Substitutions in a nanobody against a radical SAM protein

The starting design is a 122-residue nanobody modelled against a radical SAM protein from Pseudomonadota, or possibly one domain of it.

Target: MTDDGVLKALKESGCRWVEIGIETINQDSQNVHKQRVKLAELESTLARVQDAGLPVCSFLVNGFPDQTVDDMKESIDYVCDLIDKELLQTSYLFGLVPYPGSDLYADPKKFGMNLLHHDFRFYHEELPPVYQTEYAKPDDMHKMFLYGVEQLGEAMGRSSTLLDVASVSFTESYGKFWGGSHV

Starting nanobody: QVQLQESGGGLVQAGGSLRLSCAASGTISNIRVMGWYRQAPGKERELVASITRRGGAYYADSVKGRFTISRDNAKNTVYLQMNSLKPEDTAVYYCAVISFYRSPYGGYDEYWGQGTQVTVSS

Modelled complex:
């Protein structure tokens, strides 16, 4: 999947958040070219937003059913590059968790997921995922989560630009969307 | 917003074949899983098959070996090739897609087509 929805959300809502992800589903030359064009448009838009002084935060999500470990790493590395280029100041990495009470937990095959156990102590994004997909195992996804936390943190630490995120709160909304509100 | 349009249902003799199609339109960039469900009269809706963007597929045991799910990502269309049809396959078939949120909140939305009737006569 390309990041085509990211550009639209940024332009339409005045939203300070953008999701960035790179996924290599089909490697033919036309699809590679289309992805490059969309990434160039994203970067141009981020430059204009930076010129206007509008703070932008990004986020990454690991663990989608069609996401490979290489996709995860490439997305993290790309966001780090954007931070190094001062096109983006900060990023958060989220892990997909099939919380009890959600449809992801109740019928994981519908979502392309295979739950490996039901020990709820491990249903937490900072721990190895409780599921696998056709394309990624828990240990590999967890390794990429830790890699992303470290690499994004280092990239943000290299940045000389301070980002004020006081206008953004995830606490109440985060709990609503990671399974409890959408079951 | 995602809109789904199914086609390809109809009446067929047992042992025959049908091919269902479902085209997705609207905000389609986050659609990671597409699938087919069916509901026979008086029964609960059941997952028949699902497929990821990379082609990984799941099949219900009752249709394995007879049905094949496929998708064309360029057309945002999912197909169900139904072979060796049995009267027990008679149902309304629904296309459904799962769009994972592109927000820090996580989660997903599920979108459904209006259904297409498949009737298998003996």
């Amino acid at each position: 999947m390309t990041d085509d929805g990211v550009l639209k959300a940024l332009k339409e809502s005045g939203c300070r958040w953008v999701e960035i992800g790179i996924e290599t589903i089909n490697q033919d030359s036309q699809n590679v070219h289309k992805q490059r064009v969309k990434l160039a448009e994203l970067e141009s838009t981020l430059a204009r937003v930076q010129d206007a002084g509008l703070p932008v935060c990004s986020f990454l999500v690991n663990g989608f059913p069609d996401q490979t470990v290489d996709d995860m790493k490439e997305s993290i590395d790309y966001v780090c590059d954007l931070i190094d280029k001062e096109l983006l100041q900060t990023s958060y990495l989220f892990g997909l968790v099939p919380y009890p009470g959600s449809d992801l937990y109740a019928d994981p095959k519908k979502f392309g997921m295979n739950l490996l156990h039901h020990d709820f102590r491990f249903y937490h994004e900072e721990l190895p995922p409780v599921y696998q997909t056709e394309y990624a195992k828990p240990d590999d996804m967890h390794k990429m989560f830790l890699y992303g936390v470290e690499q994004l943190g280092e990239a943000m630490g290299r940045s000389s630009t301070l980002l004020d995120v006081a206008s953004v709160s995830f606490t109440e909304s985060y709990g609503k969307f990671w399974g409890g509100s959408h079951v | 917003q995602v809109q789904l349009q199914e086609s390809g249902g109809g009446l067929v003799q047992a042992g025959g074949s049908l091919r269902l199609s479902c085209a997705a339109s609207g905000t389609i960039s986050n659609i990671r899983v597409m699938g087919w469900y069916r509901q026979a009269p008086g029964k609960e809706r059941e997952l028949v098959a699902s497929i990821t963007r990379r082609g990984g597929a799941y099949y219900a045991d009752s249709v394995k070996g007879r049905f094949t799910i496929s998708r064309d990502n360029a057309k945002n269309t999912v197909y169900l090739q139904m072979n060796s049809l049995k009267p027990e396959d008679t149902a309304v078939y629904y296309c459904a897609v799962i769009s994972f949120y592109r927000s820090p909140y996580g989660g997903y939305d599920e979108y459904w087509g209006q259904g297409t009737q498949v009737t298998v006569s003996s």

Numbering runs sequentially along each chain, without an antibody scheme. The nanobody's CDR1 and CDR2 loops bring arginines to the target's acidic E23, D66 and D71, while CDR3 lies across a hydrophobic surface including target F64, P65, F94 and F111. Framework residues meet target K110.

All structures and binding changes here are computed, and none is confirmed by measurement. Each candidate carries one substitution and is compared with the parent sequence, the best design up to that point.

Problem: Binder R54, in CDR2, forms a salt bridge with target D71, hydrogen-bonds to the backbone of T24 and D66, and touches I25, T68 and Y135. Quick check on R54G: predicted gain, loss or wash?

Solution: A large loss. The nanobody no longer docks convincingly. Glycine removes the whole side chain and loosens the backbone, and either could unsettle CDR2.

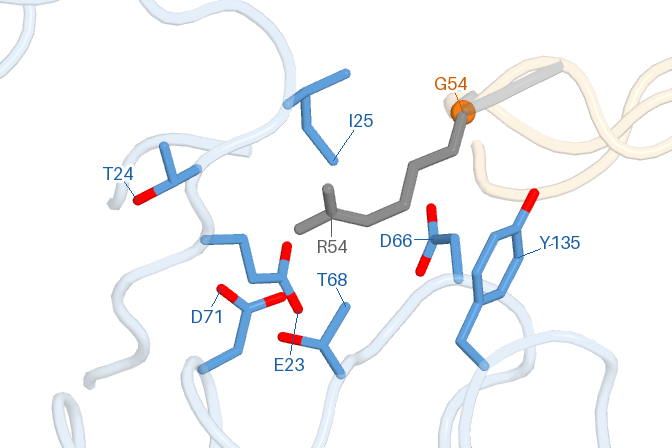
R54G laid onto the parent's pose near target D66, D71 and Y135, with the old side chain gray, the new residue orange and target residues blue. Here and below, any dashes link polar atoms that lie close in one sampled model; a bond that most other predictions lack is treated as absent in the text.

Problem: Binder R102, in CDR3, touches target E19. Is R102M predicted to bind more tightly or more loosely than the parent sequence?

Solution: Neither; it binds about as well in the model. Methionine settles against target G21, F59, L60, V61 and F64, but this extra nonpolar contact brings no clear benefit, so R102 stays.

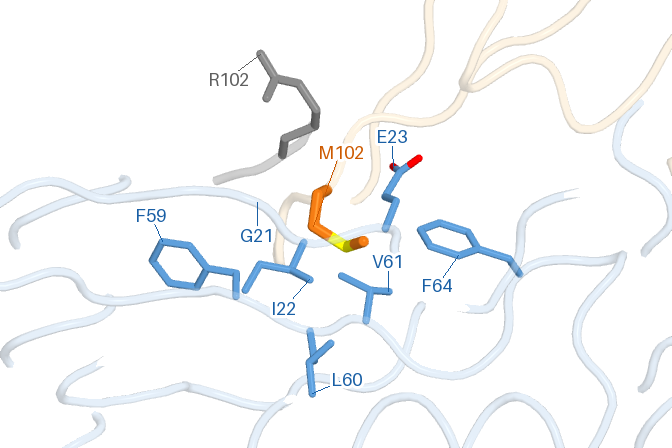
R102M with target G21, F59, L60, V61 and F64.

Problem: Binder V33, in CDR1, rests against target F111. Is V33R expected to bind less well than the parent sequence?

Solution: Yes, far less well, and no reliable binding mode emerges. A long, positive side chain probably fits poorly beside this aromatic ring and the neighbouring target lysines.

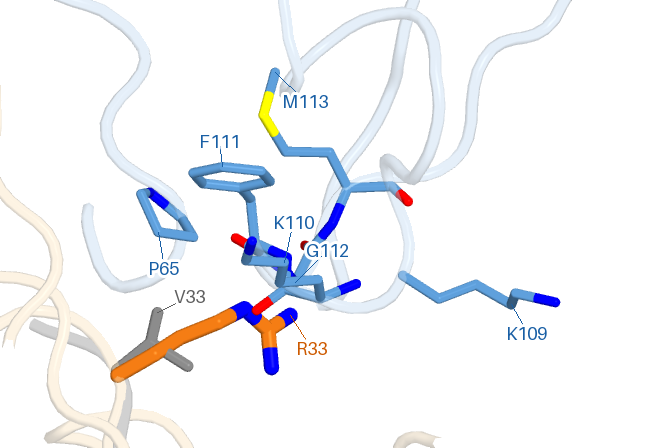
V33R laid onto the parent's pose near target K109, K110 and F111.

Problem: Binder R102 still touches only target E19. Which way does the predicted affinity move with R102N?

Solution: Upward, and R102N joins the parent sequence. Asparagine hydrogen-bonds to the backbone of target F59 and V61, which suggests that a short amide suits this strand better than arginine or methionine. The pose also shifts: binder T52 meets target P65 and D66, binder F100 meets target L104, and binder R32 loses its salt bridge to target E23. The gain may owe something to that rearrangement.

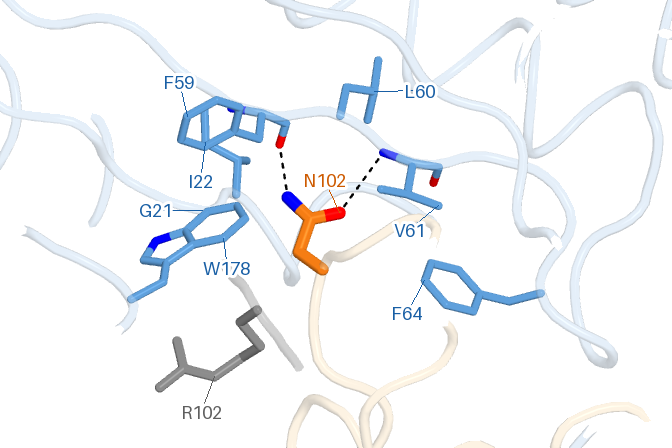
R102N with target F59, L60 and V61.

Problem: Binder R32, in CDR1, lies against target F64 and forms a salt bridge with D66. Where does R32L stand relative to the parent sequence in predicted binding?

Solution: Far behind, with no trustworthy placement on the target. Leucine could offer F64 a nonpolar surface, but it cannot pair with D66, the likely cause of the loss.

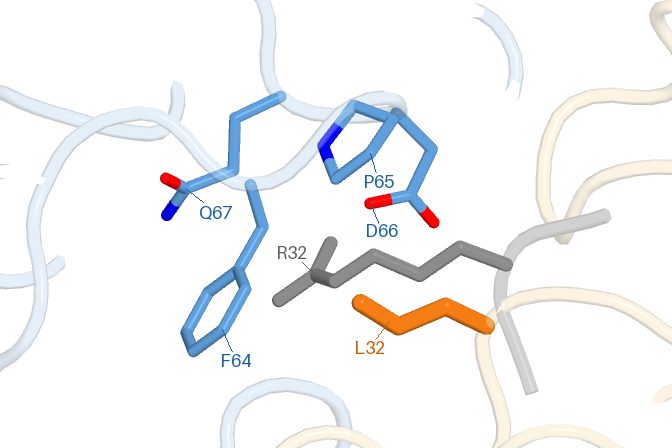
R32L with target F64, P65 and D66.

Problem: Binder F100, in CDR3, sits among target F64, P65, L104 and F111. Is F100L a predicted gain, loss or wash?

Solution: A wash, so F100 stays. Leucine keeps all those neighbours except L104. Binder N102 loses its backbone hydrogen bonds, while binder R32 regains target E23. The patch seems to accept either hydrophobic side chain, though these other changes may offset each other.

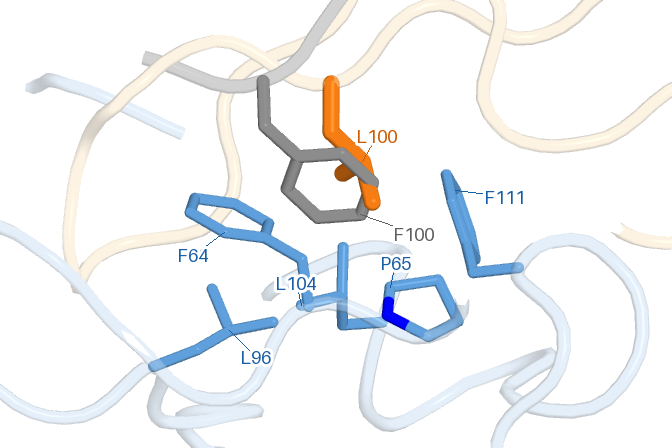
F100L with target F64, P65, L104 and F111.

Problem: Binder R53, in CDR2, also forms a salt bridge with target D66. Would you tell me whether R53H is modelled as binding more tightly or more loosely?

Solution: More loosely. Histidine still touches D66 and adds a hydrogen bond to target D28, but the salt bridge disappears. A shorter, mostly neutral side chain is probably a poorer partner for this acidic loop.

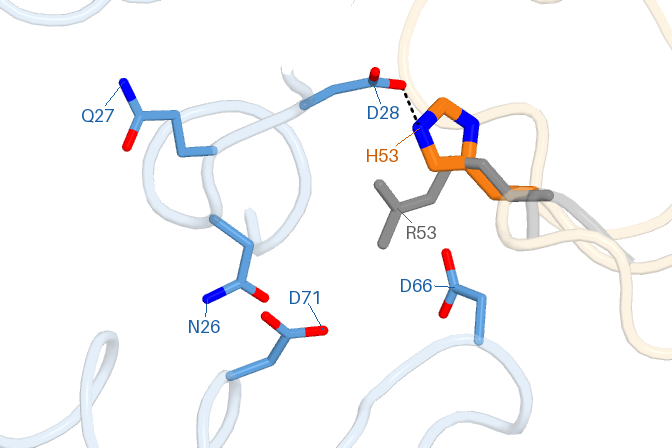
R53H with target D28 and D66.

Problem: Binder Y58, in CDR2, leans on target K109. Is Y58R predicted to bind less well than the parent sequence?

Solution: Yes, less well. Arginine touches target G112 instead, and the return of binder R32's salt bridge to target E23 does not compensate. An aromatic ring can cradle a lysine's carbon chain, whereas another positive charge probably repels it.

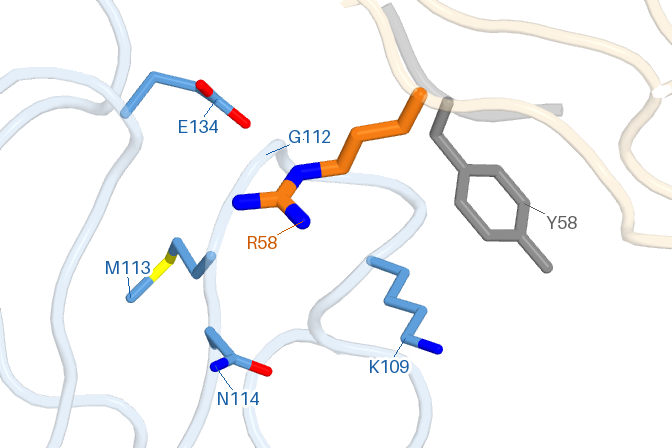
Y58R with target K109 and G112.

Problem: Binder P104, in CDR3, contacts target F94, and its backbone hydrogen-bonds to that of target V97. In which direction does P104L move the computed affinity?

Solution: Sharply downward, and the docking becomes uncertain. Proline may hold the loop in the shape needed for that backbone pairing, or leucine may simply be too bulky.

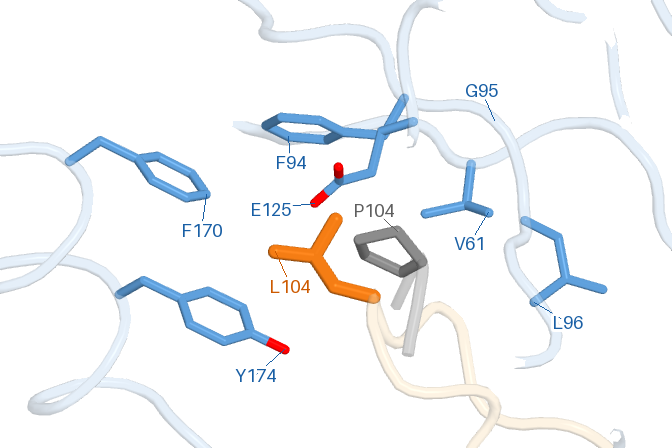
P104L with target F94, G95, L96 and E125.

Problem: Binder R32 retains its hold on target F64 and D66. Where does R32Y place in predicted binding against the parent sequence?

Solution: Behind it. Tyrosine finds no lasting contact and the pose shifts, costing binder N102 its hydrogen bond to target F59 and binder P104 its bond to target V97. Together with the leucine result, this points to a need for positive charge beside D66.

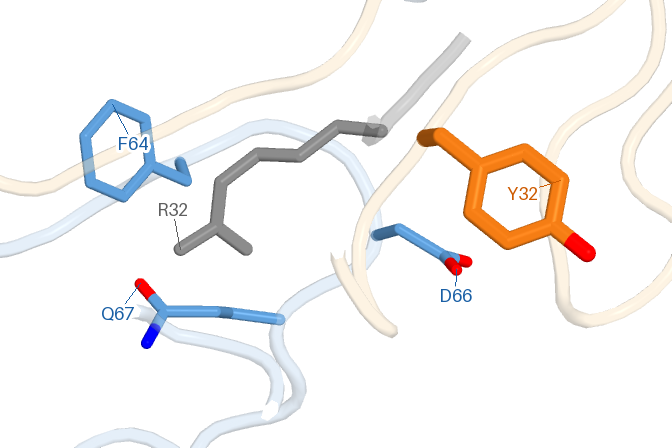
R32Y with target F64, D66 and Q67.

Problem: Binder E110, in CDR3, forms a salt bridge with target K110. What is the prediction for E110L: gain, loss or wash?

Solution: A large loss, leaving no dependable model of the complex. Leucine cannot balance the lysine's charge, so this pair probably helps secure the base of CDR3.

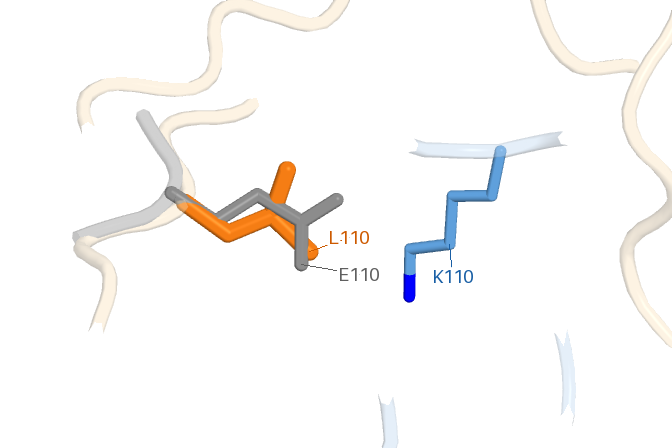
E110L with target K110.

Problem: Binder V33 still rests against target F111. Should we expect V33Y to bind more tightly or more loosely than the parent sequence?

Solution: Far more loosely, by prediction, with no settled position on the target. Since tyrosine and arginine both fare badly despite their different chemistry, limited room is the likeliest explanation.

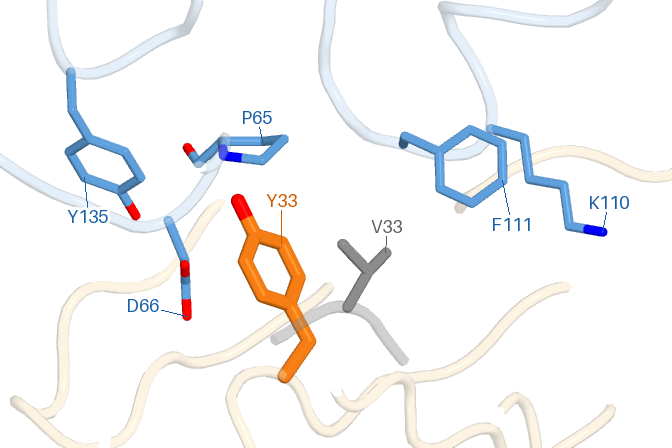
V33Y with target P65, K110 and F111.

Problem: Binder G107, in CDR3, makes no consistent contact with the target. Is G107D computed to bind less well than the parent sequence?

Solution: No, it is predicted to bind better, and G107D is carried forward alongside R102N. Aspartate makes no consistent contact either, and the only addition is binder N102 touching target E19. The contacts do not explain the gain, though an effect on loop shape is possible.

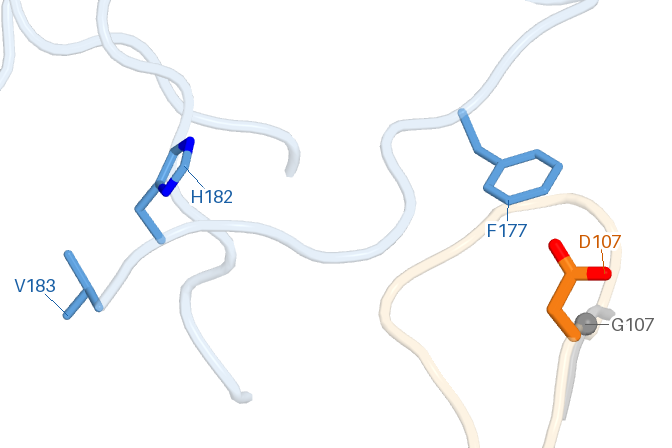
G107D with target F177, H182 and V183.

Problem: Binder R54 now pairs with target D71, touches T68, and hydrogen-bonds to Y135 and the backbone of D66. Which way does the predicted affinity move with R54L?

Solution: It stays about where it is, and R54 is retained. Leucine gives up the salt bridge but lies against D66 and Y135, keeping its backbone hydrogen bond to the latter. Binder R32 and R53 also reach target T24 and N26, respectively. Set beside glycine, tried on an earlier parent, this suggests that a substantial side chain matters more than charge.

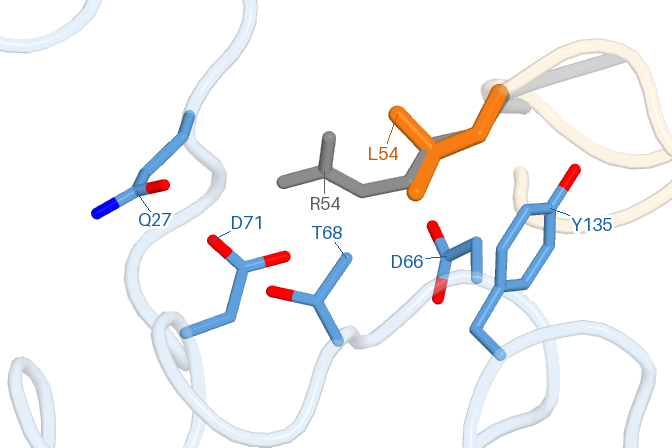
R54L with target D66, T68, D71 and Y135.

Problem: Binder G106, in CDR3, only grazes target L96 and L104. Where does G106K stand against the parent sequence in modelled binding?

Solution: Level with it, so G106 stays. Lysine finds no regular partner, which may be why it matters little. Binder N102 trades its hydrogen bond to target F59 for bonds to I22 and E23.

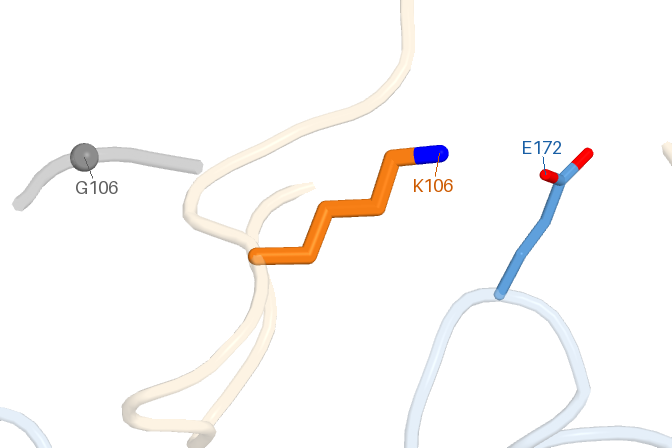
G106K near target E172, with the parent laid onto the candidate's pose.

Problem: Binder Y105, in CDR3, lies against target Y99. Does Y105L come out as a predicted gain, loss or wash?

Solution: A wash, and Y105 is kept. Leucine preserves the Y99 contact, so an aromatic ring appears unnecessary. Binder N102 loses its bonds to target F59 and V61 without evident cost, a caution against crediting them alone for asparagine's advantage.

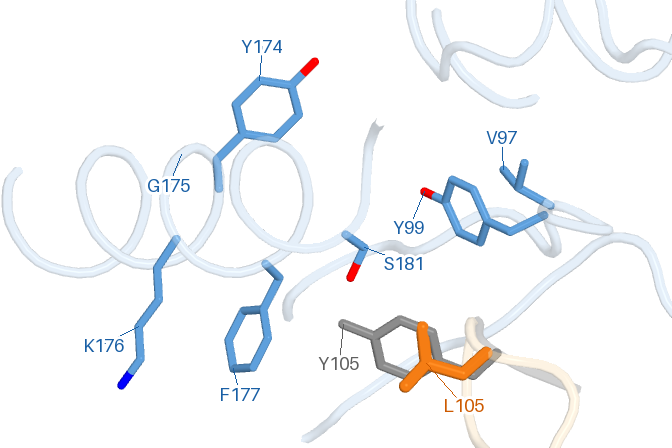
Y105L with target V97 and Y99.

Problem: Binder T52, in CDR2, touches target P65 and D66 and hydrogen-bonds to Y135. Could you say whether T52V is predicted to bind more tightly or more loosely?

Solution: More tightly, and T52V joins the parent sequence. Valine has threonine's shape with a methyl replacing the hydroxyl. It loses the hydrogen bond but nestles against the same residues, while binder P104 gains contact with target E125. A nonpolar group probably suits the space between the proline and tyrosine rings.

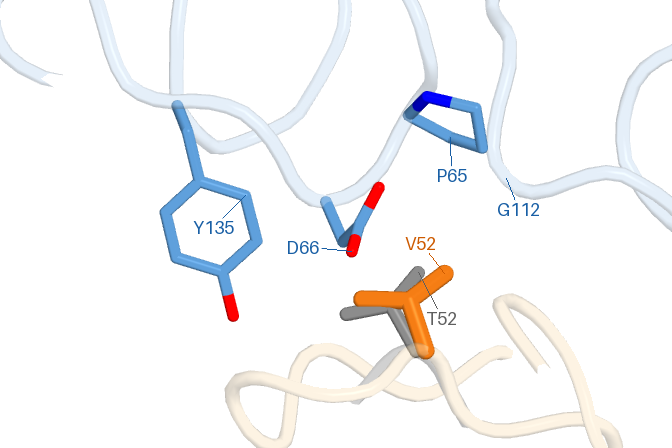
T52V with target P65, D66 and Y135.

The best design overall combines R102N, G107D and T52V. It is predicted to bind far better than the starting nanobody, and its interface is modelled with confidence.

Final nanobody: QVQLQESGGGLVQAGGSLRLSCAASGTISNIRVMGWYRQAPGKERELVASIVRRGGAYYADSVKGRFTISRDNAKNTVYLQMNSLKPEDTAVYYCAVISFYNSPYGDYDEYWGQGTQVTVSS

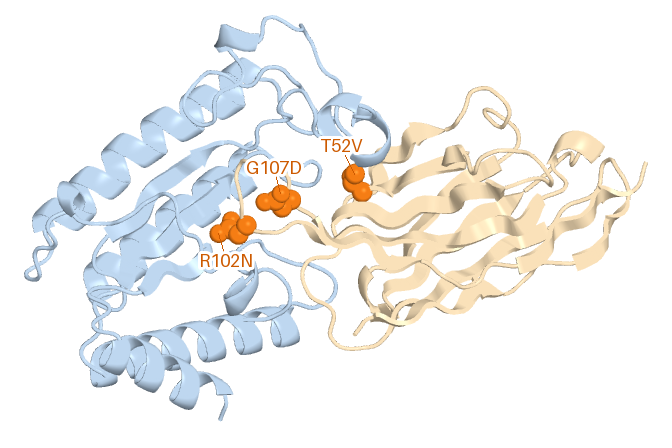
The final complex, with the target pale blue, the nanobody pale orange and the side chains changed by T52V, R102N and G107D as orange spheres.

For this target, the predictions favor charge pairing at both sides of a hydrophobic centre: binder R32 and R53 with target D66, and binder E110 with target K110. Between them, they favor compact valines at binder 33, against target F111, and at binder 52, against target P65 and Y135. They also favor binder Y58 on target K109, binder P104 beside target F94 and V97, a short amide at binder 102 near the target's F59–V61 strand, and, for unclear reasons, aspartate at binder 107.

In separate candidates, binder positions 54, 100 and 105 tolerate leucine, and 106 tolerates lysine. The changes to avoid, by these predictions, are large side chains at binder 33, glycine at 54, arginine at 58, leucine at 104, and loss of charge at 32, 53 or 110.